User: The target is a phosphatase from Candidatus Micrarchaeota.

Target sequence: MIKAIIFDFDGVIADSEPAHRKSFNITLKQLGITIPKKLYREKYVGLGSLSIMEDVFRTYNVKRSARFWVRKRMKVFRSLVRRGEVRPVKGFMKFNKLLDRIGMKKIIASGGYKANVSIMLKKLKLDKEFQFISREDVKNRKPNPEALLLAAKRLGVKPSECLVFEDSPYGVEAARRAGMRCVALTTSLDSSYFQRCCVVAKDFREVDLKFLRRMGYR

Starting minibinder: MKKKLTEDVVEAVASIIRDVTGKNPNASPEEKLKLVMEEMEKAGLGDYGEEFAKEFSKYPLDSPSHRDLVFHVGVPFAAKLRKAVKAQ

Here is the predicted structure of the unmutated complex.
């Protein structure tokens, strides 16, 4: 029986991938680099900022500190968030109200940095509703299940009692390794990127109480 | 002979990559690739294993940002195959 929901943040709660891509390109323009939209979708969605920056720097033979440039990118991203360039994924706010009404346990397990998750939660007026796990809380990144297992532990539930919402193949694989059921949202990638073993939905407009019962809620 | 590309073939290819990387978290990228190739050969999918190895060879083996490099390469590889099946 499903007793808890574990949400990824970017592309699941926050429709943030366009702002992430924009912040990389604003930052990388200083180095004469632009990441095409198609390349970003195909290669970088679901990866952490440092992984993306290191790959870009390797690809373009940039001899600079990727960590320093990640920090620059993070400042640009937060500026975009303050300007209102990040909104909730369609249907999320309604679904979140449903979870509160039925008393469902919920937590965020994000690969994002604490500062970025915090500012977006505050901008969306969700900062008092969710505890969250961020990049800094774990040693291992998705597809390693560490963050999801920590999330289940903090909620006091078994992995088999968790339903995970993800938008990336890395998160879907992390859920599989954790022994958790998973819904993949096509907010960032089309369905061809997802394993047959996960349920696919477009966004939260397709996720209601009837959907939760099909996933194993009473 | 290359096994005909079907939905079941694509999912078998993807499953081998997932299972090898999931069962061998501490193995090097080279060791994981070798295991993937061996499992592909056992399953009659050796030609797809060779295609995967060619894609894998485009990445530096010492890529510190890709802690599971074989899985990382496998994601777009499987997606390409799924799209190819749908285009038939």
């Amino acid at each position: 029986m499903i007793k808890a929901i574990i949400f990824d943040f970017d592309g699941v709660i926050a429709d943030s991938e366009p702002a992430h891509r924009k912040s990389f390109n604003i930052t990388l323009k200083q180095l004469g680099i632009t990441i095409p939209k198609k390349l970003y979708r195909e290669k970088y969605v679901g990866l952490g900022s440092l992984s993306i920056m290191e790959d870009v720097f390797r690809t373009y033979n940039v001899k600079r500190s990727a960590r320093f440039w990640v920090r620059k990118r993070m400042k640009v991203f937060r500026s975009l968030v303050r300007r209102g360039e990040v909104r909730p994924v369609k249907g999320f706010m309604k679904f979140n109200k449903l979870l509160d009404r039925i008393g469902m346990k919920k937590i965020i397990a994000s690969g994002g940095y604490k500062a970025n998750v915090s500012i977006m939660l505050k901008k969306l007026k969700l900062d008092k509703e969710f505890q969250f796990i961020s990049r800094e809380d774990v040693k291992n990144r998705k597809p390693n299940p560490e963050a999801l297992l920590l999330a289940a532990k903090r909620l006091g539930v078994k992995p088999s009692e968790c339903l995970v919402f993800e938008d990336s193949p890395y998160g879907v694989e992390a859920a599989r390794r954790a022994g958790m059921r998973c819904v993949a949202l096509t907010t960032s990638l089309d369905s061809s990127y997802f394993q047959r073993c996960c349920v696919v939905a477009k966004d939260f407009r397709e996720v209601d109480l009837k959907f939760l019962r099909r996933m194993g809620y009473r | 002979m290359k096994k005909k590309l079907t939905e079941d073939v694509v999912e078998a290819v993807a499953s081998i990559i997932r299972d090898v990387t999931g069962k061998n978290p501490n193995a090097s990228p080279e060791e994981k690739l070798k295991l993937v190739m061996e499992e592909m050969e056992k399953a009659g999918l050796g030609d797809y294993g060779e295609e995967f190895a060619k894609e894998f060879s485009k990445y530096p083996l010492d890529s510190p940002s890709h802690r599971d490099l074989v899985f990382h390469v496998g994601v777009p590889f499987a997606a390409k195959l799924r799209k190819a099946v749908k285009a038939q």

Every structure and binding outcome here is predicted rather than measured. What does R18H do in the first round?

Model: Arg18, in binder helix 1, rests against target Glu173 and Gln195, close to target Arg176. The substitution is predicted to improve binding and becomes the baseline. His18 hydrogen-bonds to Glu173 and Gln195 and makes a backbone hydrogen bond with Arg176. It probably also relieves repulsion between the arginines.

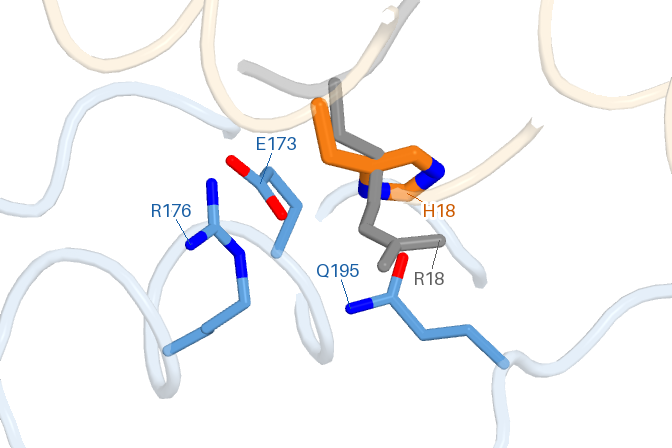
R18H beside target Glu173, Arg176 and Gln195, with the old side chain gray, the new one orange and target residues blue. Here and below, any dashes link polar atoms that lie close in one sampled model; some don't hold up in repeat predictions, and the text doesn't count them.

User: What about E7D?

Model: Glu7, in binder helix 1, has no stable target contact. The variant underperforms in silico and is dropped. Asp7 only grazes target Arg196. Although hydrogen bonds appear elsewhere, binder Asp68 loses its salt bridge to target Arg177, suggesting an indirect cost.

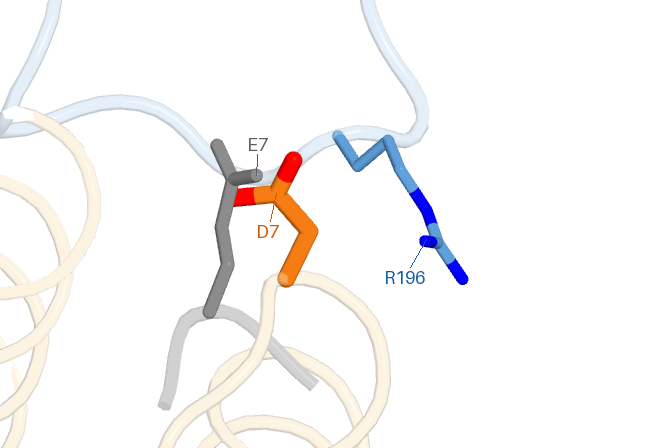
E7D beside target Arg196.

User: And K83F?

Model: Lys83, in binder helix 4, lies against target Ser192. The calculation strongly disfavors phenylalanine, so lysine stays. The variant cannot be placed reliably on the target; an aromatic ring may suit this polar patch poorly.

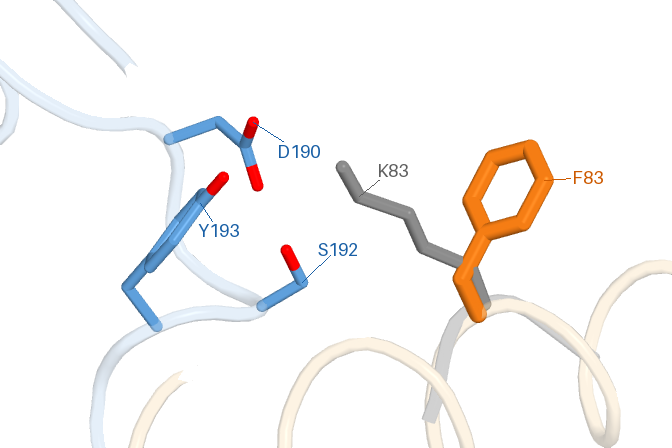
K83F overlaid on the baseline pose, with target Asp190, Ser192 and Tyr193.

User: How do S65A, H66F and K86R fare together?

Model: In the binder's loop, Ser65 touches target Ser51 and makes a backbone hydrogen bond with it, while His66 just brushes it. Lys86, in binder helix 4, has no consistent partner. The combination outperforms the baseline in silico, and all three are carried forward. Ala65 keeps the serine's contacts, Phe66 settles against target Leu47 and Asp55, and Arg86 hydrogen-bonds to target Ser191. Covering the leucine and adding a polar contact could both help, but this round cannot separate them.

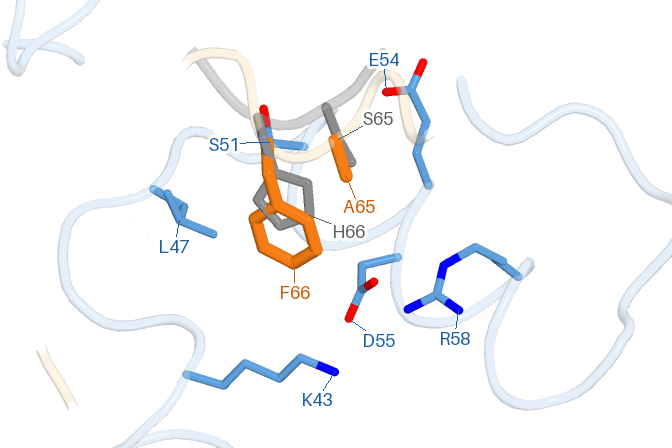
S65A and H66F near target Leu47, Ser51 and Asp55.

User: What about F66N, D68W and A79Q?

Model: In the binder's loop, Phe66 contacts target Leu47 and Asp55, and Asp68 pairs with target Arg177. Ala79, in binder helix 4, meets target Ser192 and Tyr193. The set is expected to hurt binding badly and is discarded. No dependable pose emerges. Lost hydrophobic contact, a lost salt bridge or crowding at position 79 could each contribute.

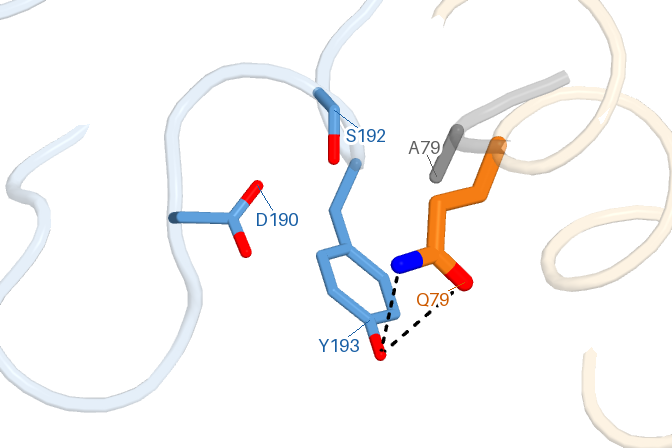
A79Q with target Asp190, Ser192 and Tyr193.

User: What happens with H18R?

Model: Binder His18 hydrogen-bonds to target Glu173 and Gln195, with a backbone bond to Arg176. The reversal is predicted to impair binding greatly, so histidine remains. Arg18 forms a salt bridge with Glu173 but again brings positive charge near Arg176. The binder shifts, losing contacts that include its Asp19 salt bridge to Arg176, which is consistent with repulsion.

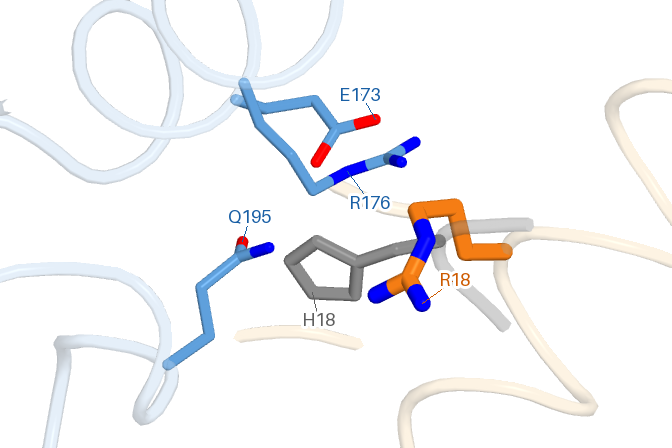
H18R with target Glu173, Arg176 and Gln195.

User: And E7D on the current baseline?

Model: Binder Glu7 now skims target Arg196. This variant underperforms by a wide margin in silico and is set aside. Asp7 makes similarly faint contact, but hydrogen bonds disappear from binder His18 to target Glu173 and Arg176, and from binder Thr21 to target Arg177. Again the cost seems indirect.

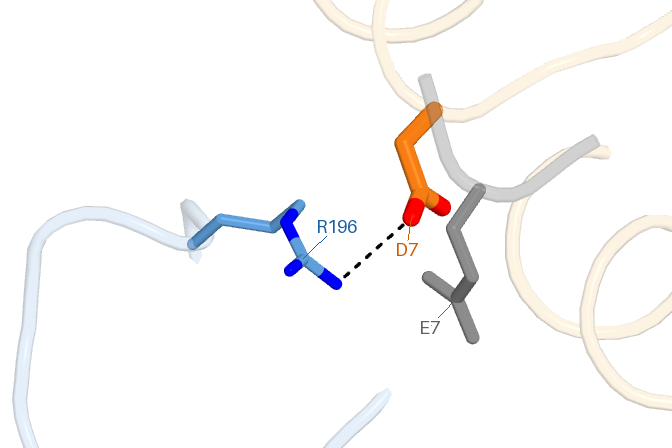
E7D next to target Arg196.

User: What does K83L do?

Model: Binder Lys83 still leans on target Ser192. Leucine is heavily disfavored by the calculation and is not kept. It also touches Ser192, while binder Phe66 loses contact with target Leu47. Together with K83F, this suggests that the surface near acidic target Asp190 prefers a positive side chain to a hydrophobic one.

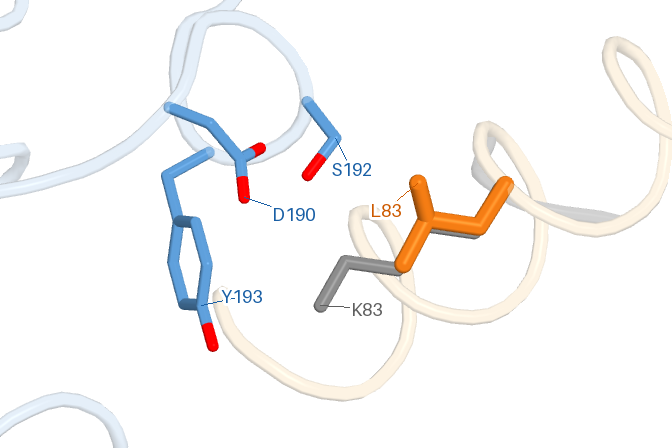
K83L with target Asp190, Ser192 and Tyr193.

User: How about R67P?

Model: Arg67, in the binder's loop, sits near the like charge of target Arg141. Proline is expected to help binding and joins the baseline. It nestles against Arg141, while binder Asp68 gains contact with target Pro143 and binder Ser15 hydrogen-bonds to target Gln195. Less repulsion and a stiffer loop are plausible reasons.

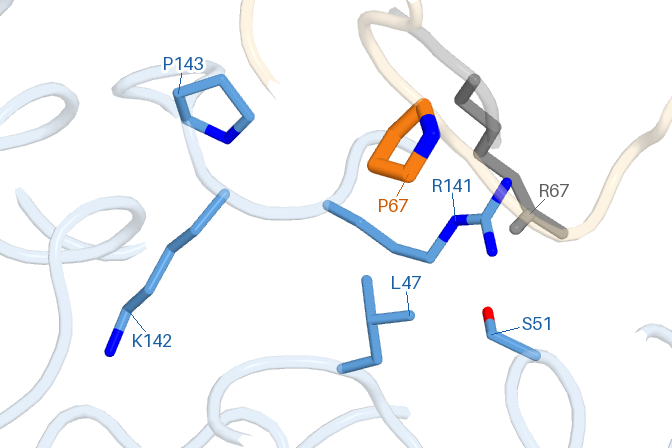
R67P near target Arg141, Lys142 and Pro143.

User: What if the next round makes P67S?

Model: Binder Pro67 rests on target Arg141. Serine is predicted to impair binding, so proline stays. Ser67 only brushes target Arg141, Lys142 and Pro143, and binder Ser15 and Arg82 lose hydrogen bonds. Since serine is also uncharged, proline's shape or rigidity probably matters.

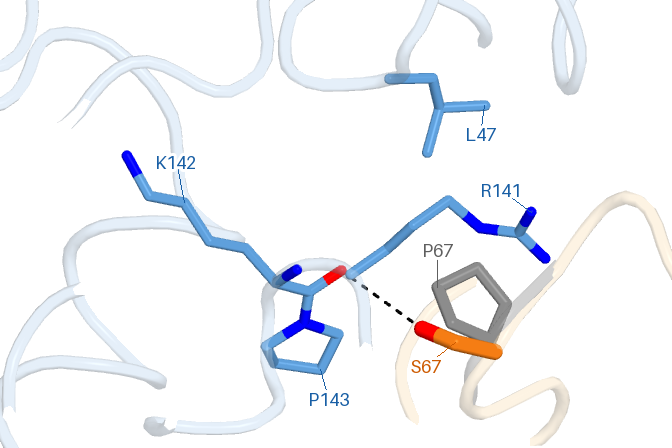
P67S near target Arg141, Lys142 and Pro143.

User: And P64R?

Model: Pro64, in the binder's loop, makes a backbone hydrogen bond with target Arg141. Predicted binding is about the same, and the baseline stands. Arg64 merely grazes target Glu54 and Arg141, but a new contact between binder Tyr59 and target Lys43 may compensate.

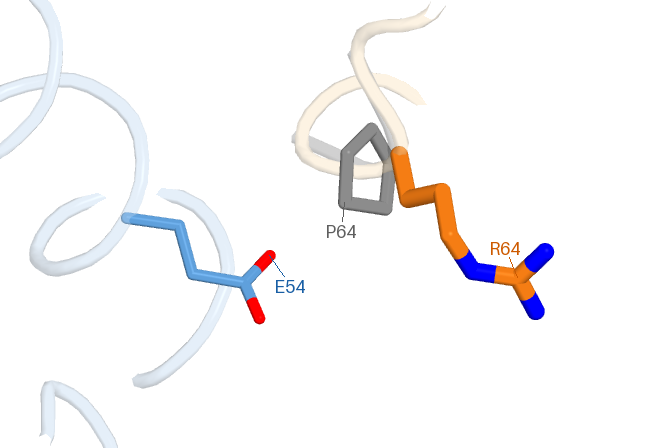
P64R beside target Glu54.

User: What comes of E11D, E55D and K83R?

Model: Glu11, in binder helix 1, contacts target Gln195 and Arg196, hydrogen-bonding to the latter's backbone. Glu55, in binder helix 3, has no regular partner. Binder Lys83 touches target Ser192 and forms a salt bridge with Asp190. The calculation shows no clear preference, so none is adopted. Asp11 pairs with Arg196, Asp55 stays unengaged and Arg83 hydrogen-bonds to Ser192, while binder His18 loses its bond to target Glu173. Gains and losses may cancel.

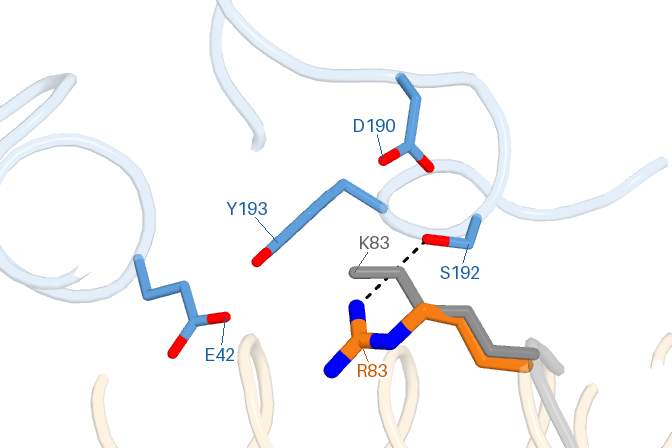
K83R with target Glu42, Asp190, Ser192 and Tyr193.

User: What about E7D, E11P and H72Y?

Model: Binder Glu7 skims target Arg196, and binder Glu11 holds target Gln195 and Arg196. His72, in binder helix 4, touches target Lys43 and hydrogen-bonds to target Tyr170. The calculation sharply disfavors this set, and it is dropped. Asp7 pairs with Arg196, but binder Asp8 loses that salt bridge and Pro11 has no lasting contact. Tyr72 bonds to the Lys43 backbone and lies against target Leu47 and Tyr170. Proline may distort helix 1, though E7D already underperforms alone and the effect of H72Y is unresolved.

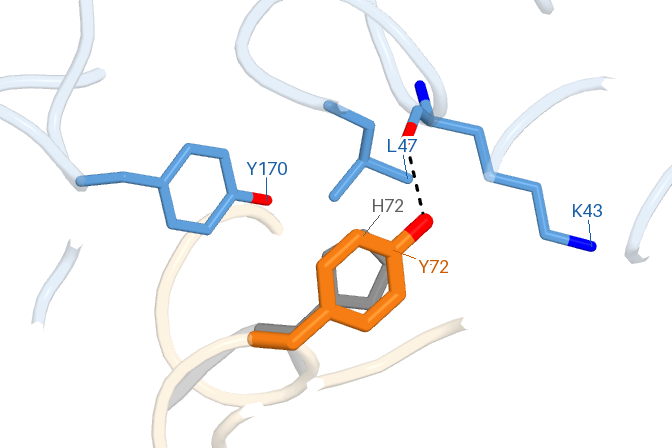
H72Y with target Lys43, Leu47 and Tyr170.

User: How does A65G fare?

Model: Ala65, in the binder's loop, touches target Ser51 and Asp55, with a backbone hydrogen bond to Ser51. The variant is roughly level in silico, and alanine is retained. Glycine gives up the packing but keeps the bond, suggesting that the methyl group adds little.

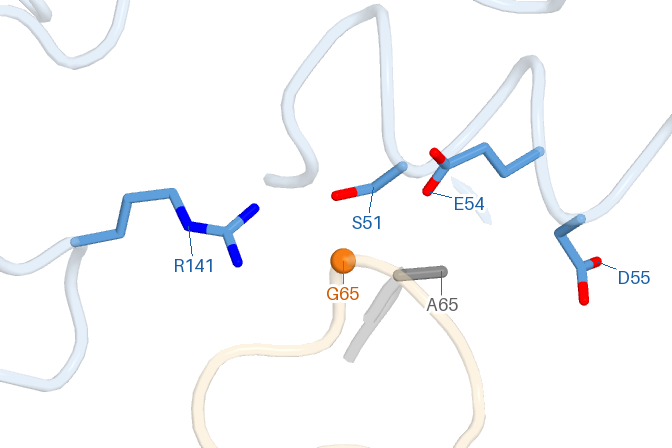
A65G with target Ser51, Glu54, Asp55 and Arg141.

User: And P60Y?

Model: Pro60, in the binder's loop, sits against target Arg58. Tyrosine is expected to hurt binding and is left out. It still contacts Arg58, which gains a salt bridge from binder Asp62, while binder Ser15 loses its bond to target Gln195. These contacts do not clearly explain the result.

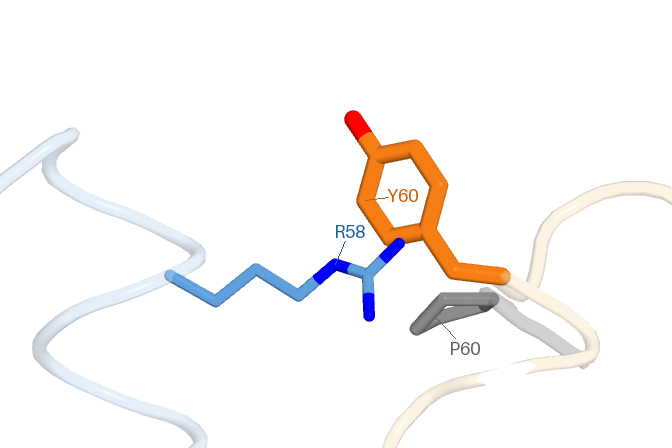
P60Y beside target Arg58.

User: What does F66I do?

Model: Binder Phe66 lies against target Leu47 and Asp55. Predicted binding hardly changes, so the baseline holds. Ile66 has no persistent contact, but binder Ala65 gains contacts with target Glu54 and Arg141, perhaps making up the difference.

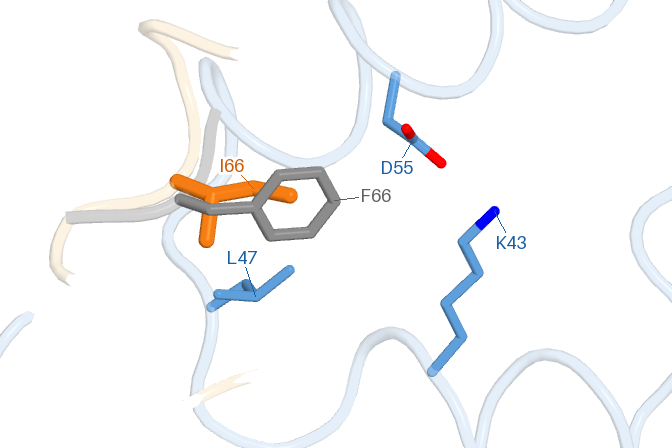
F66I with target Lys43, Leu47 and Asp55.

User: Which design is best overall, and what does this target want?

Model: The design carrying R18H, S65A, H66F, R67P and K86R far outperforms the start in silico, and its interface is predicted with confidence.

Final sequence: MKKKLTEDVVEAVASIIHDVTGKNPNASPEEKLKLVMEEMEKAGLGDYGEEFAKEFSKYPLDSPAFPDLVFHVGVPFAAKLRKAVRAQ

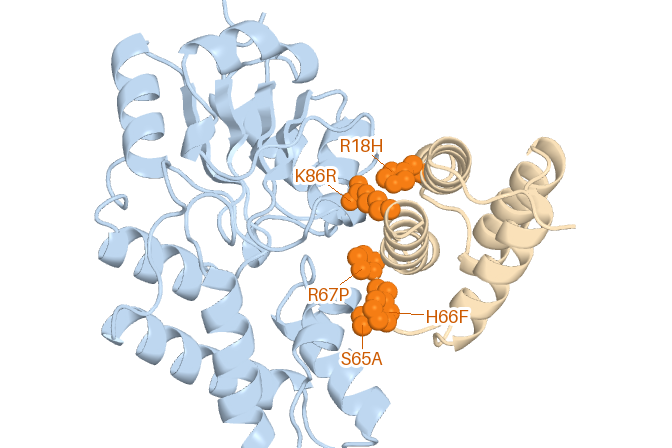
The final complex, with the target pale blue, the binder pale orange and side chains that differ from the start as orange spheres.

In binder helix 1, the predictions favor histidine at 18, hydrogen-bonding to target Glu173 and Gln195, and retain acidic residues at 8 and 11 facing target Arg196. In the loop, they favor proline at 60 and 67, against target Arg58 and Arg141, with binder Asp68 paired to target Arg177. Position 65 accepts alanine or glycine, and 66 phenylalanine or isoleucine.

In binder helix 4, Phe71, His72, Val75 and Ala79 cover the target patch around Pro169, Tyr170 and Tyr193, though no round tests them individually. Binder Arg82, Lys83 and Arg86 supply long, positive side chains to the polar stretch around target Asp190 to Ser192.

The predictions favor avoiding arginine at binder positions 18 and 67, where it faces target arginines, hydrophobic residues at 83, and aspartate at 7, even though that position lies at the edge of the interface.